Designing a minibinder against a DUF4892 domain-containing protein

The target is a DUF4892 domain-containing protein from Halieaceae, possibly a single domain of it. Its binding site combines a largely hydrophobic strand surface, a neighbouring helix and flanking loops. Every structure and binding outcome described here is computed rather than measured.

Target sequence: MELLARFNAYPHAVIVNQSDASVVDYEIGLGAMQKVRGAWRFKTSERLNGRLVRYTWQITDGFSSSEVLAELEAAVKGGQLLFSCEGRSCGQGVQWANRVFGERVLYGRDDLQRYRVYAPAEGDEYRLVLFSSARTADRQYLHAELLEIKP

Starting binder, 64 residues: DVVARAQRRIRRRLDDAGGNLPARSRRGYASFLFLLRAAMRISGNRFTEEEEREYRELMRRLQQ

In silico complex, binder last:
């Protein structure tokens, strides 16, 4: 029974990394990741100060990371979607994983990546950044950043 | 009902594990529920009274 309990105990979301820190001039991408004159940059971005809470999860037990992303998006329905991209239109997945988020596990297939940035419908207190990626059926990852904006 | 469904899923996994859920899994679920609650505030919504009670109970179990 212990082996069955351990097998059943593997949840849909297993933490890979997390952090909670103050940031200054943190860049949030509001556009695709692209190479311009030899340098990788967002097409559009904003720079903000505040408290940044970051989570990276592996999605397990037959669920895809995009399914979990859709559940989170349903919860933020009513907020302001500042930017969205899907698949190859986001740019290269290796740049998102390594340069943007600094989480190697997020490297996946370019056609399977999803990126979203939300702000509140009213006010300007938060940014919620969501990114999902996948390599294989058992390599499904979700990354989230909640920035509590402070002057 | 996205929140109720997520909470039911997490409760089921806690019940099935019989107290043997690994720490990484417990932190994963706790952080996901925290983020889900924060995301509702961004949309201008809040957990119902029932969802808040369940949130507190699940967080208690996940943090043991």

The binder's second helix lies across the target's Y55, W57 and L72, while its first helix reaches the target's H12, D61 and E71. Each mutant is made from, and compared with, the best design so far, called the current lead.

1. Does a mutant with S to T at position 25, Y to A at position 29 and M to P at position 40 at least equal the current lead? Prediction: no, it falls far short. No reliable pose emerges. In the lead's second helix, S25 and Y29 graze the target around A13, and M40 rests on the target's A75. Proline may distort that helix, but the substitutions cannot be judged separately.

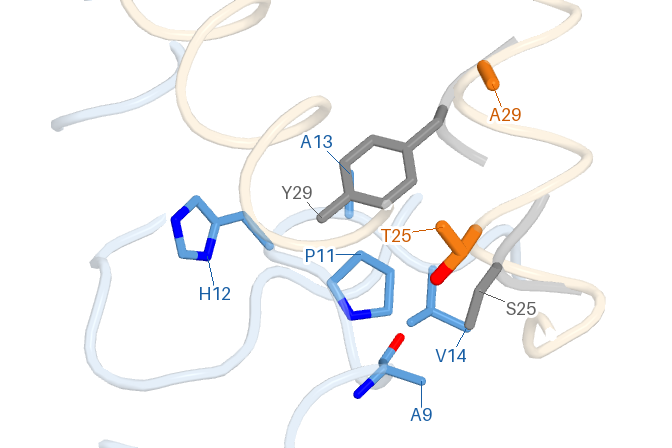
T25 and A29 overlaid on the earlier pose near target P11 to V14, with old side chains gray, new ones orange and target residues blue. Here and below, any dashes link polar atoms that lie close in one sampled model; some don't hold up in repeat predictions, and the text doesn't count them.

2. Does binding survive R to Y at position 9, L to F at position 21 and S to V at position 31 intact? Prediction: no, it weakens. The mutant's placement is uncertain. Tyrosine cannot keep R9's salt bridge to the target's E71, and valine lacks the hydroxyl of S31, which hydrogen-bonds to the target's W57. Loop residue L21 has no steady contact to lose. Any of these changes could contribute.

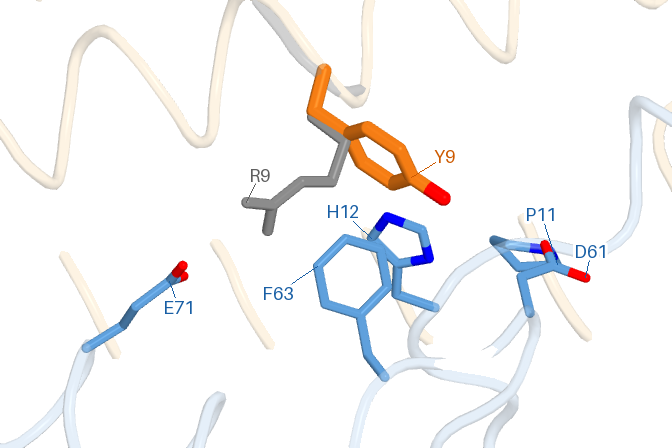
R to Y at position 9, overlaid on the earlier pose, with target H12, D61 and E71.

3. Does R to Q at position 27 compromise binding? Prediction: no, binding is intact, and the lead stays. In the second helix, R27 only brushes the target's I15 and Q18, whereas glutamine packs against I15. The binder's R13 loses its salt bridge to the target's D61. Position 27 apparently does not need a positive charge.

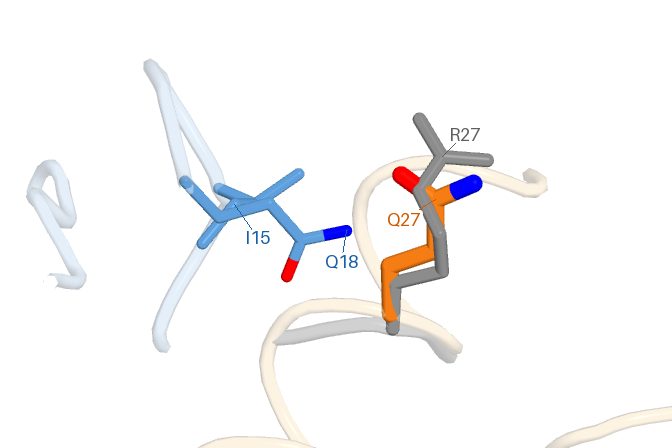
R to Q at position 27, beside target I15 and Q18.

4. Would a mutant with N to W at position 20, A to Y at position 39 and M to L at position 40 bind more weakly or more strongly than the lead? Prediction: more weakly, most likely. It finds no dependable pose. Loop residue N20 makes no steady contact, but A39 sits close to the target's A75, V76 and L128, next to M40. Tyrosine may be too bulky there, though its effect is not isolated.

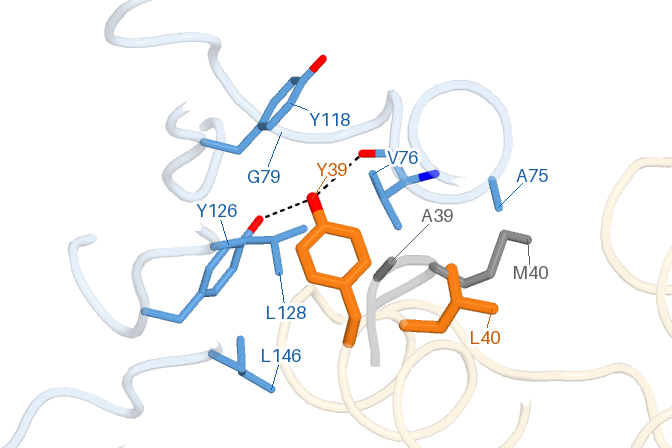
Y39 and L40 in place of A39 and M40, near target A75, V76 and L128.

5. Do R to N at position 13, L to P at position 35 and A to L at position 39 make the binder stickier? Prediction: no, less sticky. The complex cannot be modelled with confidence. In the lead, R13 bonds to the target's Y10, H12 and D61, and L35 nestles against W57, L72 and A144. A helix-breaking proline at that central position is a natural suspect, but the other substitutions may also cost something.

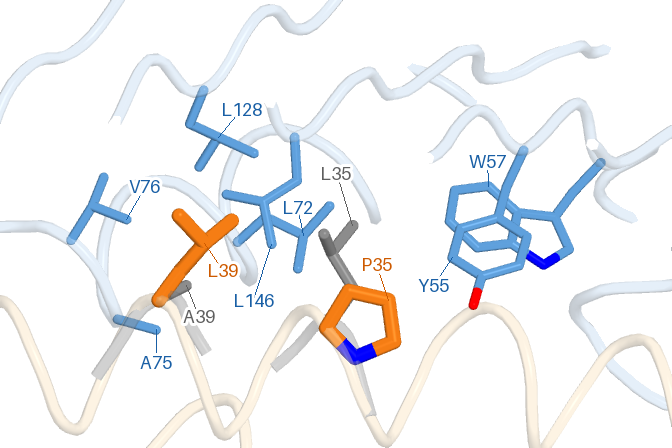
P35 and L39 overlaid on the earlier pose, among target Y55, W57, L72 and V76.

6. Is the mutant with N to L at position 20 at least as good as the lead? Prediction: yes, it matches it, without replacing it. Neither loop residue holds the target steadily, yet the pose shifts. The binder's S31 gains the target's I15, and F32 gains L4 and F7, while the salt bridges to E71 and D61 and G28's hydrogen bond to W57 disappear. The gains and losses may cancel.

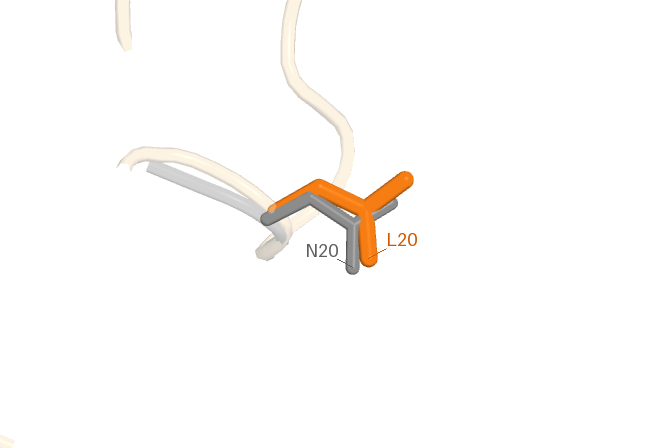
N to L at position 20, with the old binder overlaid on the new pose and no target residue close enough to draw.

7. Does binding come through R to Q at position 24, A to L at position 39 and N to R at position 45 unharmed? Prediction: no, it weakens. No convincing pose results. In the second helix, R24 lies along the target's V14 and I15 and hydrogen-bonds to the I15 backbone, while loop residue N45 has no steady partner. Shortening residue 24 or crowding position 39 could each explain the decline.

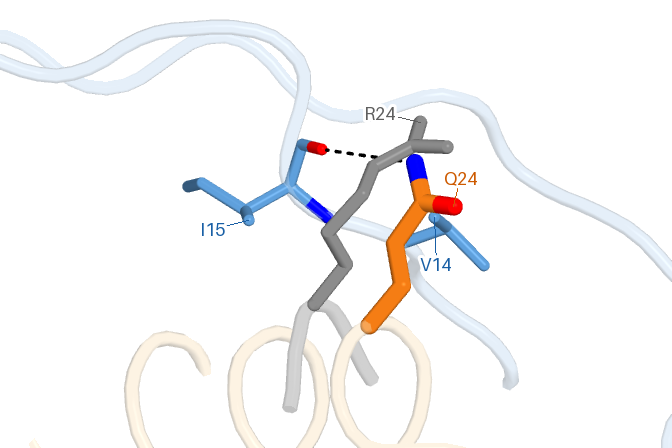
R to Q at position 24, beside target V14 and I15.

8. Is binding compromised by R to E at position 27? Prediction: yes, it is. The light contact with the target's I15 and Q18 gives way to an uncertain pose. Since the similarly sized glutamine is tolerated, the negative charge is the likely problem, perhaps because the target is acidic overall.

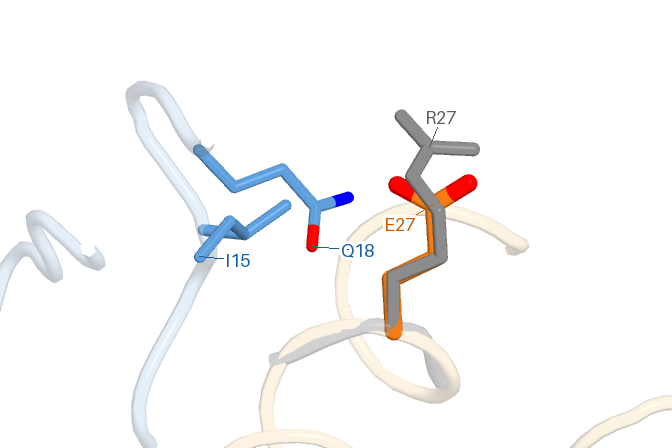
R to E at position 27, beside target I15 and Q18.

9. Would I to R at position 42 make binding weaker or stronger? Prediction: probably neither; it is roughly equal, and the lead stays. Near the end of the second helix, I42 packs against the target's Y126 and L128. Arginine keeps Y126 and reaches E148 for a salt bridge. Elsewhere, the binder gains contact with P11 and Y55, but L35 leaves L72 and A144, and R9 releases E71. This looks like an even trade.

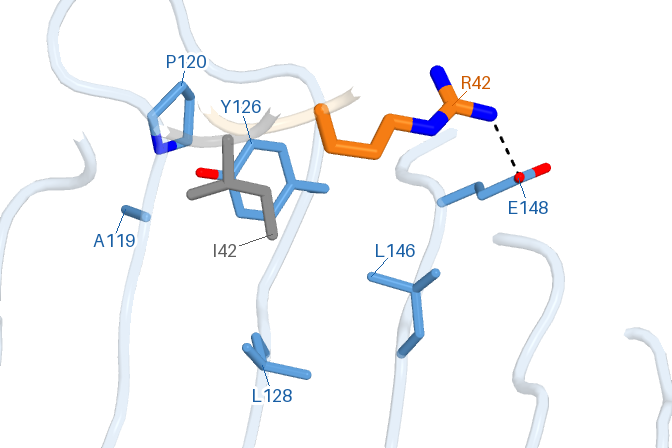
I to R at position 42, with target Y126, L128 and E148.

10. Does S to I at position 43 make the binder stickier? Prediction: no, about equally sticky, so the lead is unchanged. Serine hydrogen-bonds to the target's A75 backbone and touches V76 and G78. Isoleucine gives up that bond and rests on V76 and G79, while the binder's I42 swaps L128 for L146. Nonpolar packing seems able to replace the hydroxyl here.

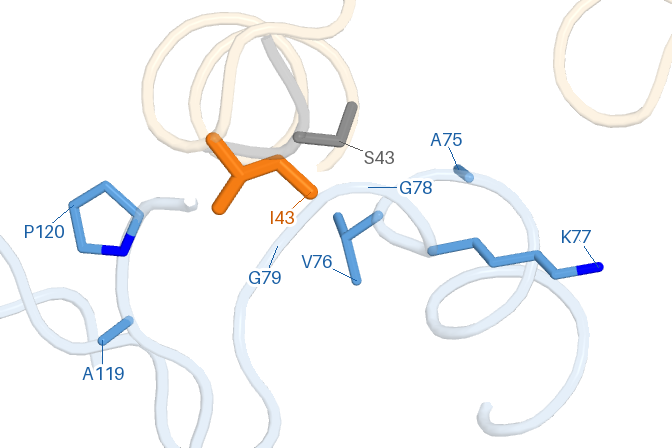
S to I at position 43, beside target A75, V76, G78 and G79.

11. Does the mutant with R to M at position 24 measure up to the lead? Prediction: no, it falls short. It has no trustworthy pose. Methionine is long enough to cover the target's V14 and I15, but lacks arginine's charge and side-chain hydrogen-bond donors. Together with the earlier glutamine mutant, this suggests that length or polarity alone is insufficient.

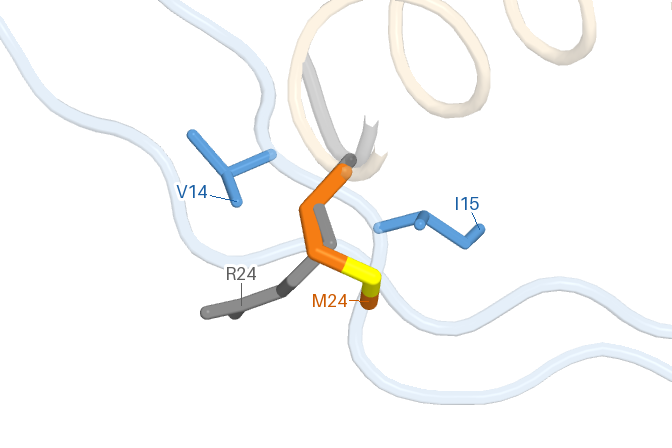
R to M at position 24, beside target V14 and I15.

12. Does binding survive R to H at position 13 intact? Prediction: yes, and it improves. This mutant becomes the current lead. In the first helix, arginine hydrogen-bonds to the target's Y10 backbone and H12 and forms a salt bridge with D61. Histidine simply packs against H12. The contacts do not explain the gain, but they suggest those polar bonds are dispensable.

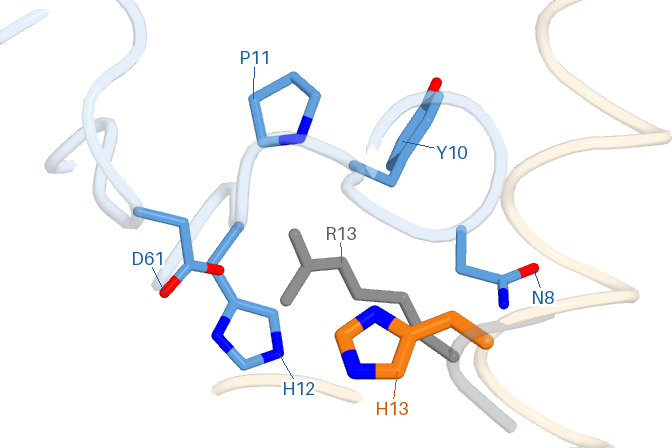
R to H at position 13, with target Y10, H12 and D61.

13. Does R to Y at position 5 compromise binding? Prediction: yes, binding suffers. In this lead, the first helix's R5 forms a salt bridge with the target's E71. Tyrosine instead hydrogen-bonds to the target's F7 backbone, apparently a poor exchange for a positive charge beside that glutamate.

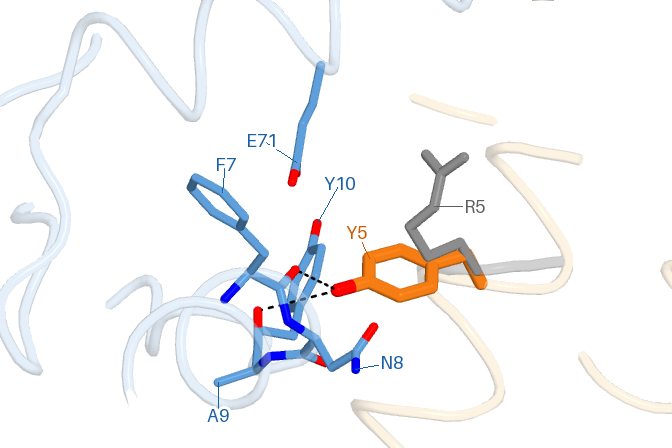
R to Y at position 5, with target F7 and E71.

14. Would a mutant with R to E at position 12, S to R at position 25 and R to T at position 41 bind more weakly or more strongly? Prediction: far more weakly, most likely. Its position on the target is unresolved. In the lead, R12 hydrogen-bonds to the target's N8, S25 skims H12 to V14, and R41 lacks a steady contact. Charge reversal at position 12 and crowding at position 25 are both plausible causes.

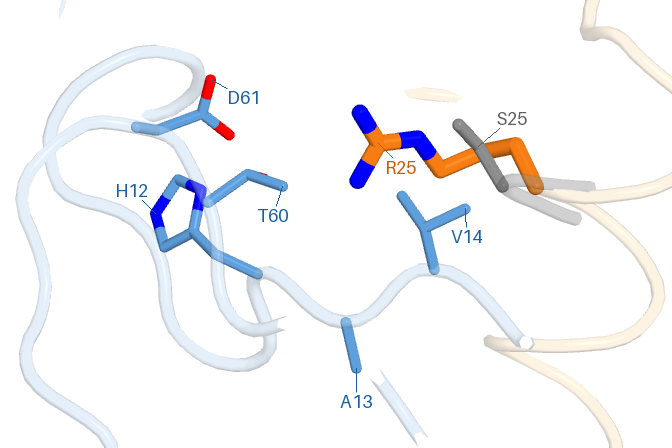
S to R at position 25, near target H12, A13, V14 and D61.

15. Do A to I at position 6, H to R at position 13 and R to K at position 37 make the binder stickier? Prediction: yes, much stickier. All three carry into the new lead. Where A6 has no steady contact, I6 packs against the target's Y10 and E71. R13 regains its bonds to H12 and D61, and residue 37 still has no steady partner. The binder's F32 also gains Y10, although L35 leaves L72. Since R13 merely restores the starting residue, the new hydrophobic contact at position 6 is the likeliest cause, but no mutant tests it alone.

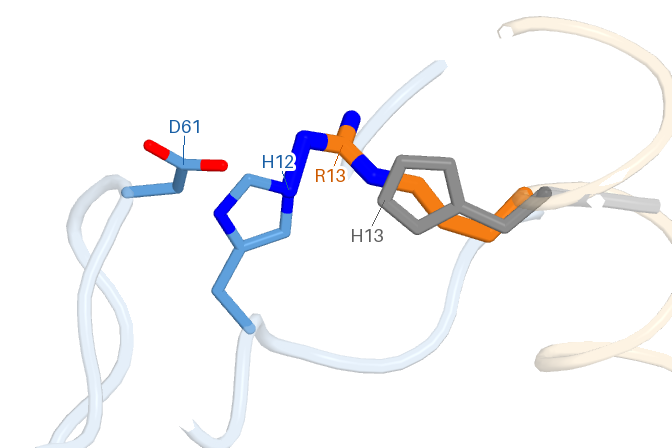
H to R at position 13, with target H12 and D61.

16. Is the mutant with L to I at position 35 at least as good as the lead? Prediction: yes, and it surpasses it, becoming the current lead. Leucine touches the target's Y55, W57 and A144; isoleucine keeps these and adds L72 and L128. The binder's F34 and A38 also settle against L146. Branching closer to the backbone seems to fit this hydrophobic hollow better.

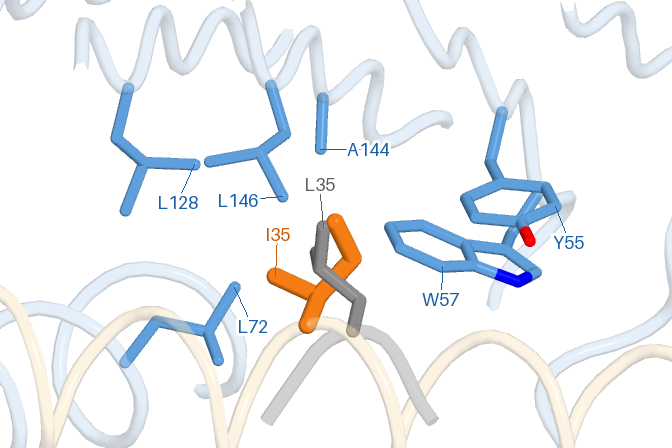
L to I at position 35, among target Y55, W57, L72, L128 and A144.

17. Does binding survive A to L at position 38 intact? Prediction: no, it weakens. In the second helix, alanine rests on the target's L146. Leucine also reaches V53, but the binder's F34 loses L146, I35 loses L72, and R5 loses its bridge to E71. The extra bulk may prop the helix away from its best fit.

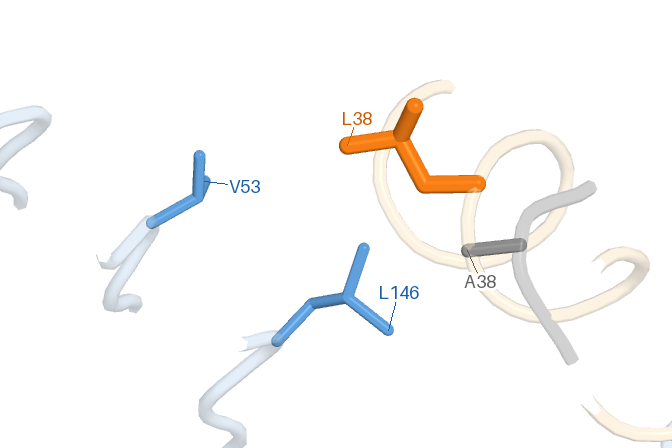
A to L at position 38, with target V53 and L146.

18. Do V to A at position 2, I to V at position 6 and S to T at position 43 compromise binding? Prediction: yes, severely. Residue 2 moves from the target's A75 to A74, and V6 loses Y10 and only grazes E71. T43 keeps V76 but hydrogen-bonds to G79 instead of G78. The binder's I35 also leaves L72. Because position 43 tolerates isoleucine in an earlier lead, the smaller first-helix side chains are the likelier cause, though neither is isolated.

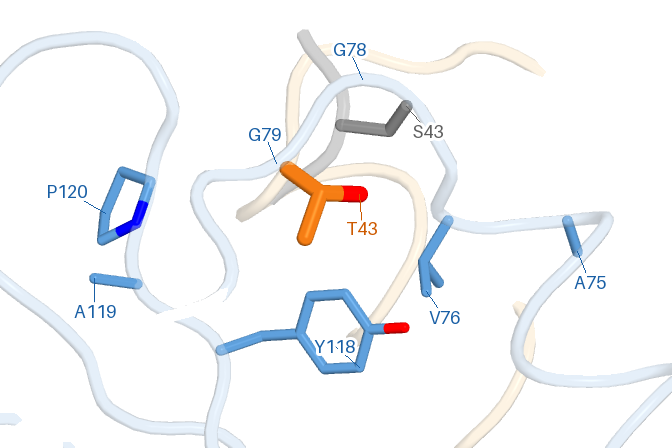
S to T at position 43, with target V76, G78 and G79.

19. Would G to Y at position 28 make binding weaker or stronger? Prediction: probably neither; it is roughly equal, and the lead stays. In the second helix, glycine's backbone hydrogen-bonds to the target's W57. Tyrosine instead packs against A13, V14 and W57, while the binder's V2 leaves A75 and the bridges to E71 and D61 vanish. The added packing seems only to offset these losses.

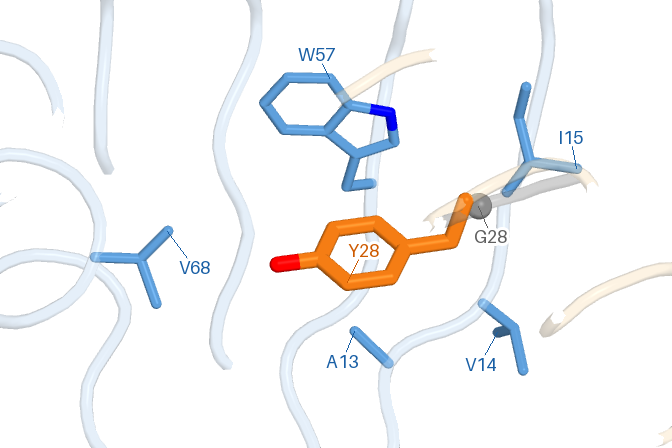
G to Y at position 28, with target A13, V14 and W57.

The best design overall is mutant 16, whose interface is confidently modelled and whose predicted binding is far better than the starting binder's. It differs from the start by A to I at position 6, L to I at position 35 and R to K at position 37.

Final sequence: DVVARIQRRIRRRLDDAGGNLPARSRRGYASFLFILKAAMRISGNRFTEEEEREYRELMRRLQQ

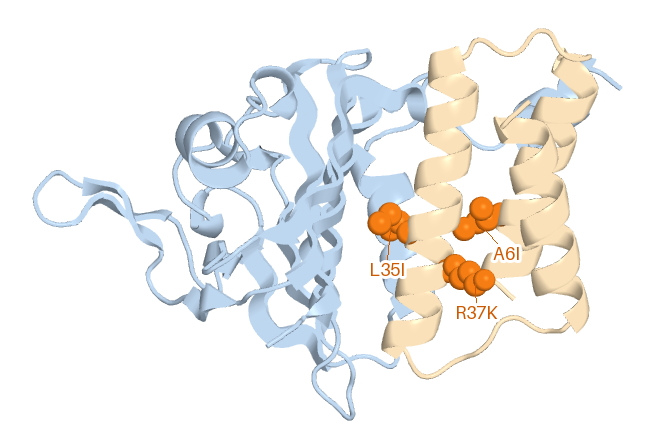
The final complex, with the target pale blue, the binder pale orange and side chains that differ from the start as orange spheres.

For this target, the predictions favor a closely fitted hydrophobic face on the binder's second helix. F32 and I35 cover the target's W57 and L72, F34 lies on Y55 and L146, and the small, polar S31 hydrogen-bonds to W57. At the far end, I42 packs against Y126 and L128. Alanine suits position 38, and probably position 39, although larger residues there are tested only in combination.

On the first helix, the predictions favor a sizeable hydrophobic residue at position 6, against the target's Y10, and arginine at position 5, opposite E71. They also favor keeping arginine at position 24, along the target's V14 and I15. Binder positions 13, 20, 28, 42 and 43 each accept a quite different side chain, and the salt bridge to D61 appears optional.

The changes to avoid, on these predictions, are a negative charge at position 27, extra bulk at position 38 and, more tentatively, proline in the second helix or smaller residues at positions 2 and 6. A new contact is not enough in itself, since it can come at the expense of the neighbours' packing.